# Antibody Fv design against a DUF600 family protein

Target, a DUF600 family protein from Actinopolymorpha (possibly one domain of it): MADQADLYQQIGQALVDELPEDGWESVKVTCYMVTVVTEFRGTLVRSGGEEDFTPPAATIYYPFKQLREETYEPGKGAWFTATFRMSATGSFSIDYDYDSKPDLRPEPLDETWFDDLETYPRDPELIPAWMPRPDR

Starting Fv, numbered sequentially along its heavy (H:) and light (L:) chains: VH: QVQLVQSGAEVKKPGSSVKVSCKASGGSFRKYYYSWVRQAPGQGLEWMGGILLIRGITNYAQKFQGRVTITADESTSTAYMELSSLRSEDTAVYYCAREPLLAMSSDLIWGQGTMVTVSS VL: DIQMTQSPSTLSASVGDRVTITCRASRDVDNNLAWYQQKPGKAPKLLIYLAYYLKSGVPSRFSGSGSGTEFTLTISSLQPDDFATYYCQQFDEDGIYTFGGGTKVEIK

Predicted structure:
Amino acid sequence: MADQADLYQQIGQALVDELPEDGWESVKVTCYMVTVVTEFRGTLVRSGGEEDFTPPAATIYYPFKQLREETYEPGKGAWFTATFRMSATGSFSIDYDYDSKPDLRPEPLDETWFDDLETYPRDPELIPAWMPRPDR
Amino acid sequence: QVQLVQSGAEVKKPGSSVKVSCKASGGSFRKYYYSWVRQAPGQGLEWMGGILLIRGITNYAQKFQGRVTITADESTSTAYMELSSLRSEDTAVYYCAREPLLAMSSDLIWGQGTMVTVSS
Amino acid sequence: DIQMTQSPSTLSASVGDRVTITCRASRDVDNNLAWYQQKPGKAPKLLIYLAYYLKSGVPSRFSGSGSGTEFTLTISSLQPDDFATYYCQQFDEDGIYTFGGGTKVEIK
């Protein structure tokens, strides 16, 4: 199994392969994931501003899926949103949001949330109020 | 696999300059940050500076500012480090290293090192 | 440039001992700190990145802790293979690298 550093490198390499060789300062990729329902959104910063960037979803899906599995926290669950940022000099960060409703469009079916809770259990008191539950 | 091959050992007199080369093979040269690190006998590692061609960035550690010049030749995939006004305390092994794409997230790729001896 | 102060510079320990090495940064570096092991005649090898994460293949007796300005590398039970010099390293937002002064671990 690749460790988390290898997964970060895979994501970074995939982004650099899609970006122009120069003229960019930083890139942000947001991953929304609930079971197999996944969406990626990207932002590119260049001199003077931000613009939309289409992430290479097919290439970065597996690394993000593996990060979700490896960052599962017993009781707390798996994150729904991950934000990956990198600069042209190689600085990077990744942030996970375990509790906010992911901005998925269209809204996932209730069964998708049930399946995710089955795969990535949470203590009942740590299930967000907005999240559909099978016992209701 | 990327390899970094450095120029051979040098013996220099105080007050002179030395220029060490570092040729990269395999992979993209201009996309990676290439650093120079030295280690005097029995001493620790000192980062001297680095170059990132794709961004036109050259950085120097404050200690070496004014004495070190780092350049690169993309056509030969070779980075260079020149240290001027040499003193005996500059006797060290000088390494080039390719930084990982994401800083500190994996091992550096190191050259074999170049011994520079400064003596009268 | 960030100053990295590493202590101790040298320590002697017996196999089985718990070894603790500290590194202090001159300003807050969040978790942007790595630990390296270097054996004589060899290139340094990454042990820990982002202050906490163990590089693949590194024994679990190695661990990292701390954030901000104070960081610690711990070897829970020193082994003969752990004789080496250890360095902390920081990479700042401008692309400047800084090493600590190093800690030579000598096995008694």
């Amino acid at each position: 199994m690749a460790d988390q550093a290898d997964l970060y490198q895979q994501i970074g390499q995939a982004l650099v392969d899609e970006l122009p060789e120069d003229g960019w300062e930083s890139v942000k990729v947001t991953c929304y994931m609930v079971t197999v329902v996944t969406e990626f959104r990207g932002t590119l910063v260049r001199s003077g501003g931000e613009e939309d960037f289409t992430p290479p979803a097919a290439t970065i899906y597996y690394p993000f899926k593996q990060l979700r599995e490896e960052t599962y926290e017993p009781g707390k669950g798996a994150w729904f949103t991950a934000t990956f940022r990198m600069s042209a000099t190689g600085s990077f960060s990744i942030d996970y949001d375990y509790d906010s409703k992911p901005d998925l469009r269209p809204e996932p079916l209730d069964e998708t949330w049930f399946d995710d809770l089955e795969t990535y259990p949470r203590d009942p008191e740590l299930i967000p109020a907005w999240m559909p539950r099978p016992d209701r | 696999q990327v390899q970094l091959v450095q120029s051979g050992a040098e013996v220099k007199k105080p007050g002179s300059s030395v220029k060490v080369s570092c040729k990269a093979s395999g992979g993209s040269f201009r996309k990676y940050y290439y650093s120079w690190v030295r280690q005097a006998p029995g001493q620790g590692l000192e980062w001297m500076g680095g170059i990132l061609l794709i961004r036109g960035i050259t950085n120097y550690a404050q200690k070496f500012q004014g004495r070190v010049t780092i350049t690169a030749d993309e056509s030969t995939s070779t980075a260079y480090m020149e240290l001027s006004s040499l003193r005996s305390e500059d006797t060290a092994v000088y390494y080039c290293a390719r930084e990982p794409l994401l800083a500190m997230s994996s091992d550096l790729i190191w050259g074999q090192g170049t011994m520079v001896t400064v003596s009268s | 440039d960030i100053q990295m102060t590493q202590s101790p510079s040298t320590l002697s320990a017996s196999v089985g001992d718990r070894v603790t090495i500290t590194c202090r940064a001159s300003r807050d570096v969040d978790n942007n700190l790595a630990w390296y092991q270097q054996k004589p005649g060899k290139a340094p090898k990454l042990l820990i990145y982002l202050a906490y994460y163990l590089k693949s293949g590194v024994p679990s007796r190695f661990s990292g802790s701390g954030s901000g300005t104070e960081f610690t590398l711990t070897i829970s039970s020193l082994q003969p293979d752990d004789f080496a010099t250890y360095y902390c390293q920081q990479f700042d937002e401008d692309g400047i690298y800084t090493f600590g002064g190093g800690t030579k671990v000598e096995i008694k």

All structures and binding outcomes here were computed, not measured.

## Round 1

H:Lys31 to Arg, H:Ser106 to Tyr and L:Glu93 to Lys together lowered computed binding. The original residues only grazed the target, at Asp17, Gln9 and Thr89/Ser91 respectively. The variant could not be placed reliably, and such faint contacts did not explain why.

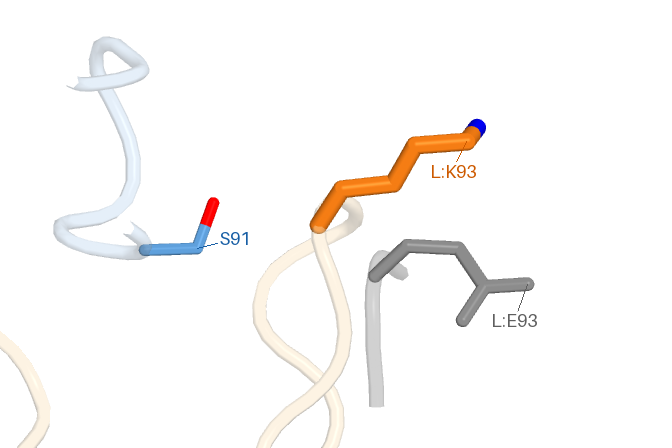
L:Glu93 to Lys near target Ser91, with the old side chain gray, the new one orange and the target blue. Throughout, dashed lines are the polar contacts of just the one model drawn; the text follows the consensus of the predictions, so the two can differ.

## Round 2

H:Leu102 to Pro with L:Phe91 to Ile was predicted to be harmful. H:Leu102, in CDR-H3, had packed between the target's helix (Tyr8, Gln9) and strands (Phe84, Met86, Phe92), with a backbone hydrogen bond to Gln9. L:Phe91 had rested on target Ser91. No dependable pose emerged, perhaps because proline reaches less far and constrains the backbone.

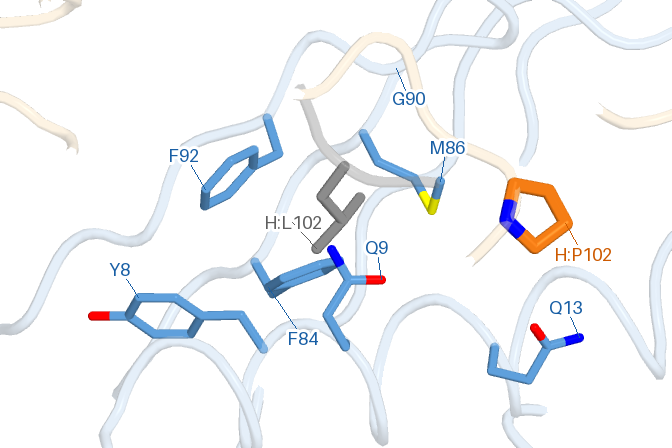
H:Leu102 to Pro, overlaid on the parent pose, among target Tyr8, Gln9, Phe84, Met86 and Phe92.

## Round 3

With H:Leu101 to Phe, L:Leu50 to Arg and L:Lys55 to Arg, predicted affinity held about level, so the parent sequence was kept. H:Leu101 had lain along target Gly12, Gln13 and Val16, whereas the ring reached from Val16 to Trp24, Met86, Ala88 and Gly90. L:Arg50 still packed on target Phe92. However, L:Lys55's salt bridge to target Asp3 disappeared, as did L:Ser56's contacts there. Gains and losses may have cancelled.

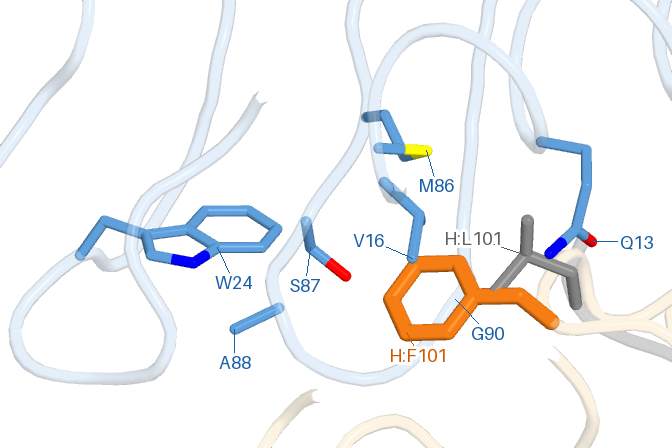
H:Leu101 to Phe beside target Val16, Trp24, Met86 and Ala88.

## Round 4

The variant with H:Pro100 to Val and L:Tyr53 to Thr was inferior by the score. The old residues had merely brushed target Gln9 and Gln4, respectively, and the new complex was uncertain. Branched valine may have reshaped CDR-H3, but the contacts offered no explanation.

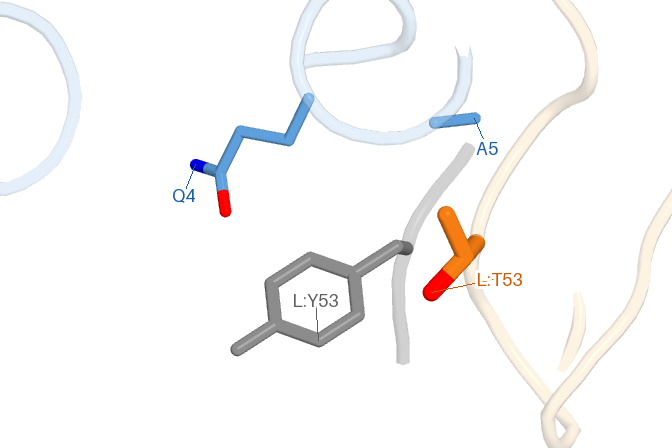
L:Tyr53 to Thr near target Gln4 and Ala5.

## Round 5

Replacing H:Ala103 with Val and L:Asp92 with Asn was predicted to be damaging. H:Ala103 had made a backbone-to-backbone hydrogen bond with target Gly90, while L:Asp92 hardly met Ser91. The variant had no trustworthy pose. So close an approach of two backbones may leave little room for valine.

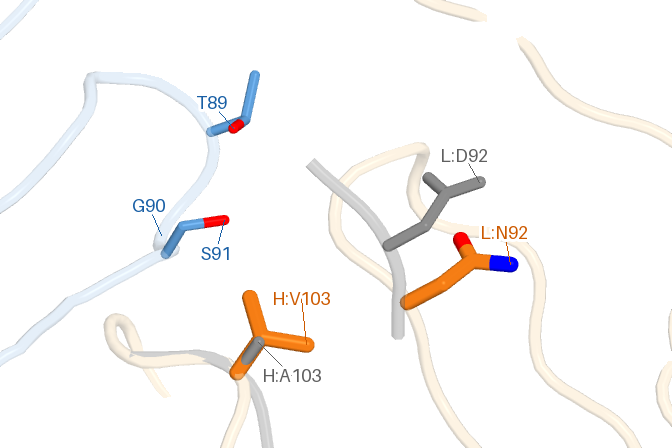
H:Ala103 to Val and L:Asp92 to Asn near target Thr89, Gly90 and Ser91.

## Round 6

After H:Leu102 to His and L:Tyr49 to Ser, computed binding went down, and the binding mode was unresolved. Histidine is more polar than the leucine that had filled the largely hydrophobic site. Serine is much shorter than the framework tyrosine, which had packed on target Ala5 and hydrogen-bonded to its backbone. Either could have been responsible.

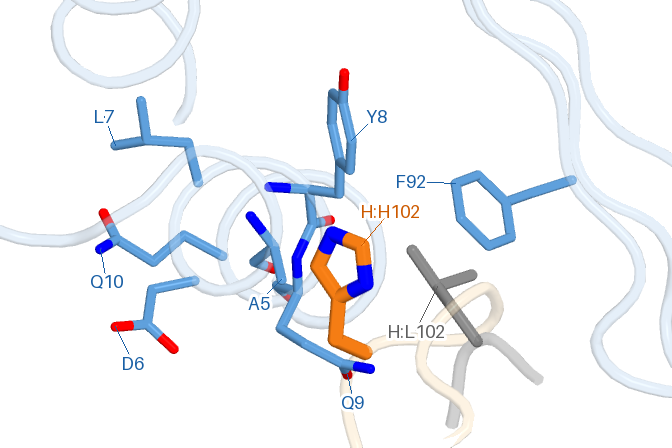
H:Leu102 to His, overlaid on the parent pose, near target Tyr8, Gln9 and Phe92.

## Round 7

Predicted affinity fell with H:Leu101 to Phe, H:Leu102 to Asn and H:Ser106 to Tyr. No convincing complex was found. Since H:Phe101 had been accommodated in round 3, the likelier causes were a polar amide facing target Phe84, Met86 and Phe92, or a bulky ring where serine had skirted Gln9.

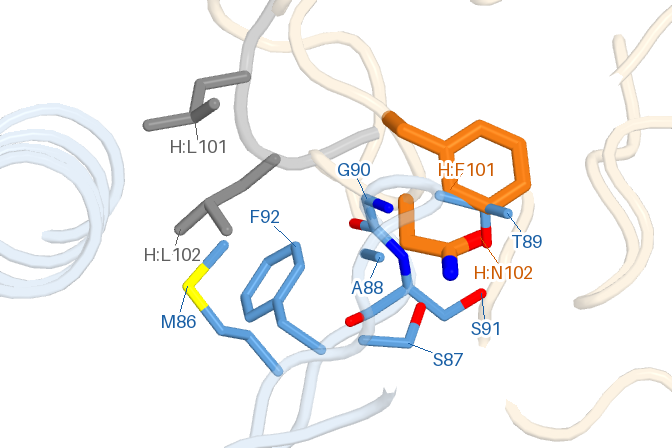
H:Leu102 to Asn and H:Leu101 to Phe, overlaid on the parent pose, near target Met86, Gly90 and Phe92.

## Round 8

H:Pro100 to Gly, L:Lys55 to Arg and L:Phe91 to Leu were together predicted to be helpful, and the variant became the parent sequence. H:Gly100 remained marginal to target Gln9. L:Leu91 packed on target Gly90, where phenylalanine had met Ser91. L:Arg55 gave up lysine's Asp3 salt bridge and only grazed Ala5 and Asp6. In CDR-H2, H:Arg55 gained a hydrogen bond to the target's Ala88 backbone. Glycine may have let CDR-H3 settle, though the contacts did not clearly explain the gain.

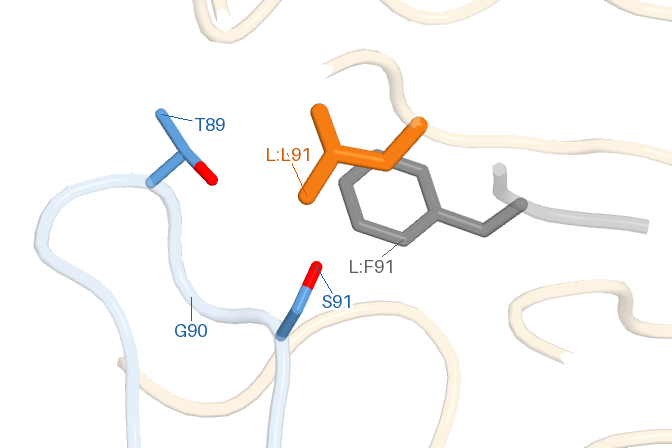
L:Phe91 to Leu beside target Thr89, Gly90 and Ser91.

## Round 9

Computed binding went up with H:Leu101 to Phe and H:Leu108 to Ala, and both were carried forward. Leucine at H:101 had packed on target Gln13 and Val16. Phenylalanine spanned Val16, Trp24, Met86, Ala88 and Gly90, and added a backbone hydrogen bond with Gln13 to the one with Gln9. H:Leu102 also gained target Gly12, and H:Ser106 bonded to Gln9. Fuller hydrophobic packing was the likely benefit, although H:108, which made no lasting contact in either form, could have acted indirectly.

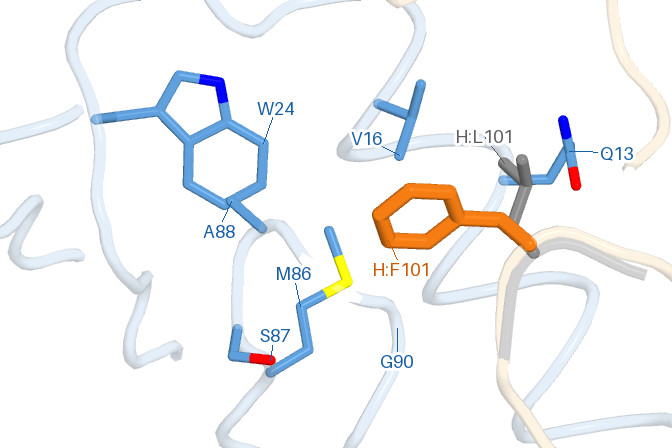
H:Leu101 to Phe among target Gln13, Val16, Trp24, Met86 and Ala88.

## Round 10

H:Leu102 to Lys combined with H:Ser105 to Tyr was far inferior by the score, with no reliable pose. Lysine would have brought a charge into leucine's hydrophobic site. Tyrosine may have crowded the spot where serine had hydrogen-bonded to target Gln9 and packed on Phe92.

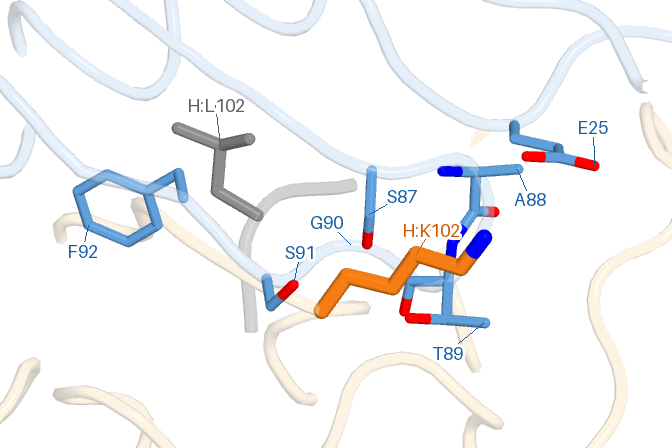
H:Leu102 to Lys, overlaid on the parent pose, near target Ser87, Gly90 and Phe92.

## Round 11

With H:Gly100 to Asn, H:Ala103 to Asn and L:Arg55 to Thr, predicted affinity fell sharply. The variant's placement was uncertain. In the current parent sequence, L:Arg55 formed salt bridges with target Asp3 and Asp6, which threonine cannot do. The asparagines also added bulk near target Gln9 and Gln13, and at the backbone bond to Gly90.

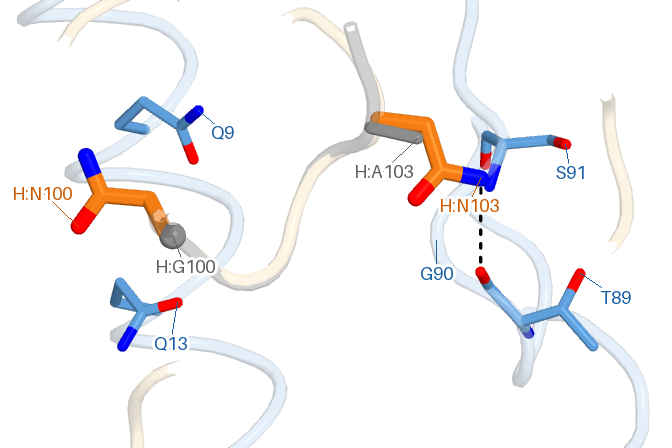
H:Ala103 to Asn and H:Gly100 to Asn near target Gln9, Gln13 and Gly90.

## Round 12

H:Arg55 to Lys plus L:Leu50 to Val was predicted to be harmful. Lysine still packed on target Trp24, but lost arginine's hydrogen bonds to the Glu21 and Ala88 backbones and its packing on Ala88. Valine scarcely reached target Phe92, which leucine had packed against. Keeping the charge or the hydrophobicity apparently did not suffice without the original shape.

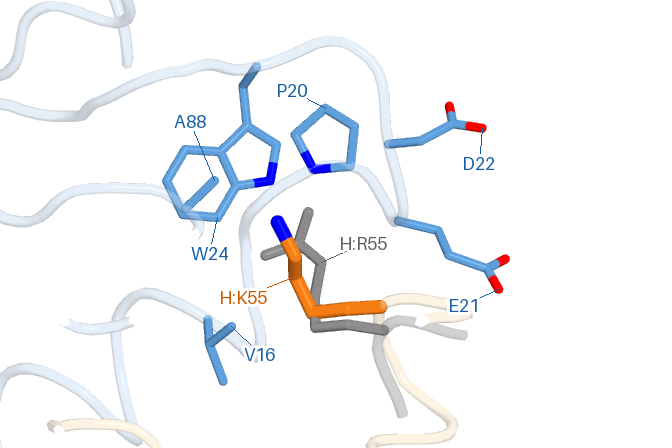
H:Arg55 to Lys near target Glu21, Trp24 and Ala88.

## Round 13

Computed binding went down steeply on replacing H:Phe101 with Ile and L:Glu93 with Leu. Isoleucine lay along target Gly12, Gln13 and Val16, much as leucine had, giving up Trp24, Met86, Ala88, Gly90 and the backbone bond to Gln13. H:Lys31, H:Arg55 and H:Ser105 also lost hydrogen bonds. New contacts, including L:Leu93's backbone bond to target Thr89, did not compensate. This supported a need for the aromatic ring's reach.

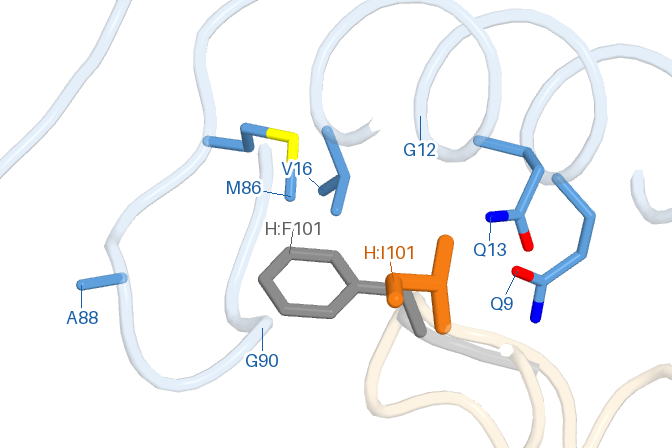
H:Phe101 to Ile near target Gly12, Gln13, Val16 and Met86.

## Round 14

H:Gly100 to Leu with L:Leu50 to Ile was predicted to be severely damaging and gave no credible pose. Glycine had only skimmed target Gln9 and Gln13, so leucine may have disturbed the loop's shape. Isoleucine, which branches near the backbone like valine, may have suited target Phe92 less well than leucine.

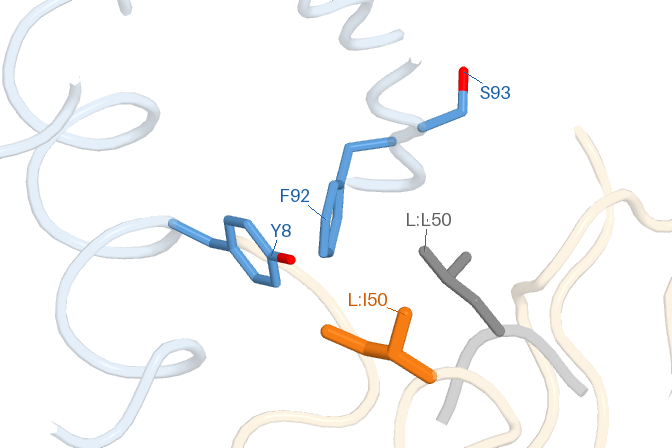
L:Leu50 to Ile near target Tyr8, Phe92 and Ser93.

## Round 15

The combination of H:Ala108 to Lys, L:Asn32 to Phe and L:Arg55 to Gln was greatly inferior by the score. Its binding mode remained undefined. H:Ala108 had made no stable contact, and L:Asn32 only a faint one with target Ser91 and Phe92. Neutral glutamine could not have kept the salt bridges to Asp3 and Asp6, a plausible but unisolated cause.

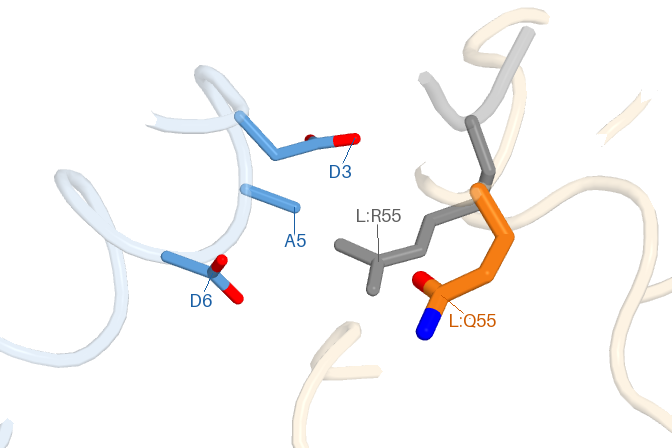
L:Arg55 to Gln, overlaid on the parent pose, near target Asp3, Ala5 and Asp6.

## Round 16

L:Asn31 to Asp and L:Leu50 to Arg raised predicted affinity, giving a new parent sequence. Arginine kept leucine's packing on target Phe92, extended it to Ser93 and hydrogen-bonded to the Phe92 backbone. Its long chain and polar tip seemed to suit this strand. L:Ser56 gained a hydrogen bond to target Asp3. Neither residue at L:31 engaged the target consistently, so any contribution was probably indirect.

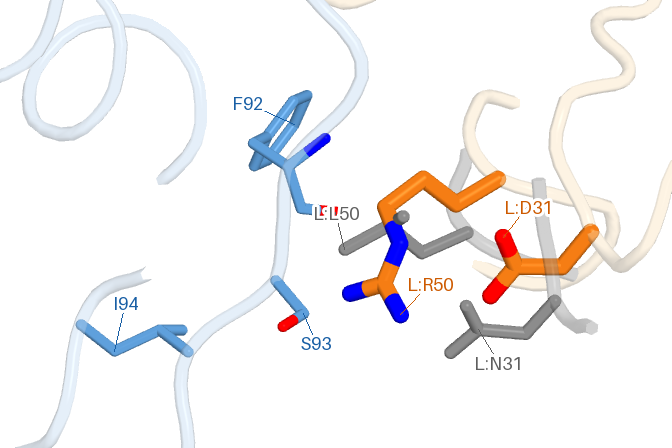
L:Leu50 to Arg and L:Asn31 to Asp near target Phe92, Ser93 and Ile94.

## Round 17

H:Ser105 to Gly with L:Asp92 to Asn lowered computed binding. Glycine lost serine's hydrogen bond to target Gln9 and its packing on Phe92. L:Asn92 lacked even aspartate's faint contact with Thr89, and L:Arg50 left Ser93. New packing by H:Met104 on target Ala5, Tyr8 and Gln9 apparently did not offset these losses.

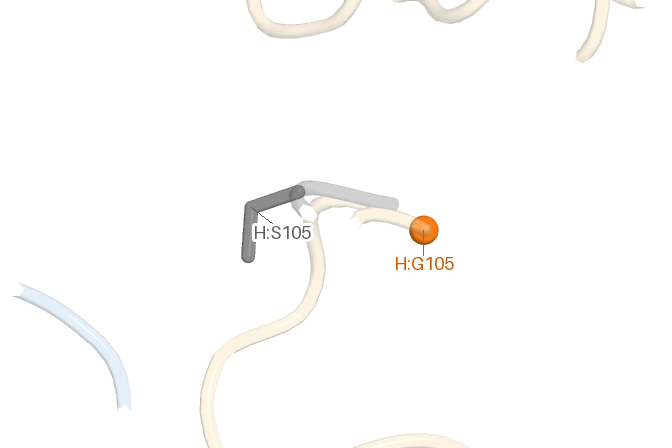
H:Ser105 to Gly, with the old binder overlaid on the new pose and no target residue close enough to draw.

## Final design

The round 16 design was the best overall, far superior to the start by the score and with a confidently predicted interface. It carried H:Gly100, H:Phe101, H:Ala108, L:Asp31, L:Arg50, L:Arg55 and L:Leu91.

Final sequence: VH: QVQLVQSGAEVKKPGSSVKVSCKASGGSFRKYYYSWVRQAPGQGLEWMGGILLIRGITNYAQKFQGRVTITADESTSTAYMELSSLRSEDTAVYYCAREGFLAMSSDAIWGQGTMVTVSS VL: DIQMTQSPSTLSASVGDRVTITCRASRDVDDNLAWYQQKPGKAPKLLIYRAYYLRSGVPSRFSGSGSGTEFTLTISSLQPDDFATYYCQQLDEDGIYTFGGGTKVEIK

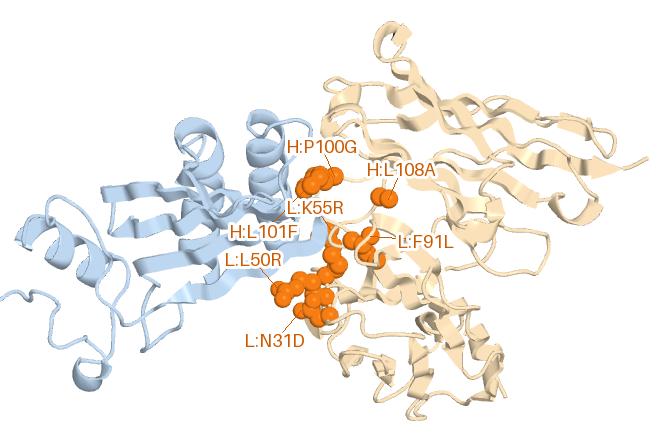
The final complex, with the target pale blue, the binder pale orange and side chains differing from the start as orange spheres.

## What the predictions favor

Every round combined replacements, so preferences at single positions were inferred.

The predictions favored a hydrophobic CDR-H3 tip between the target's helix and strands: aromatic H:Phe101 against Val16, Trp24 and Met86, and aliphatic H:Leu102 against Tyr8, Phe84, Met86 and Phe92. Small neighbors suited it, namely H:Gly100, H:Ala103 at target Gly90, and H:Ser105 and H:Ser106 hydrogen-bonding to target Gln9.

Around this core, arginine was favored at H:55 for the target's Trp24 and Glu21 backbone, at L:50 for Phe92 and Ser93, and at L:55 for acidic Asp3 and Asp6. H:Lys31 paired with target Asp17, L:Tyr49 packed on Ala5 and Phe92, and L:Ser56 bonded to Asp3.

The predictions argued against proline or polar residues at H:102, isoleucine at H:101, added bulk at H:100, H:103, H:105 or H:106, glycine at H:105, lysine at H:55, valine or isoleucine at L:50, and neutral residues at L:55.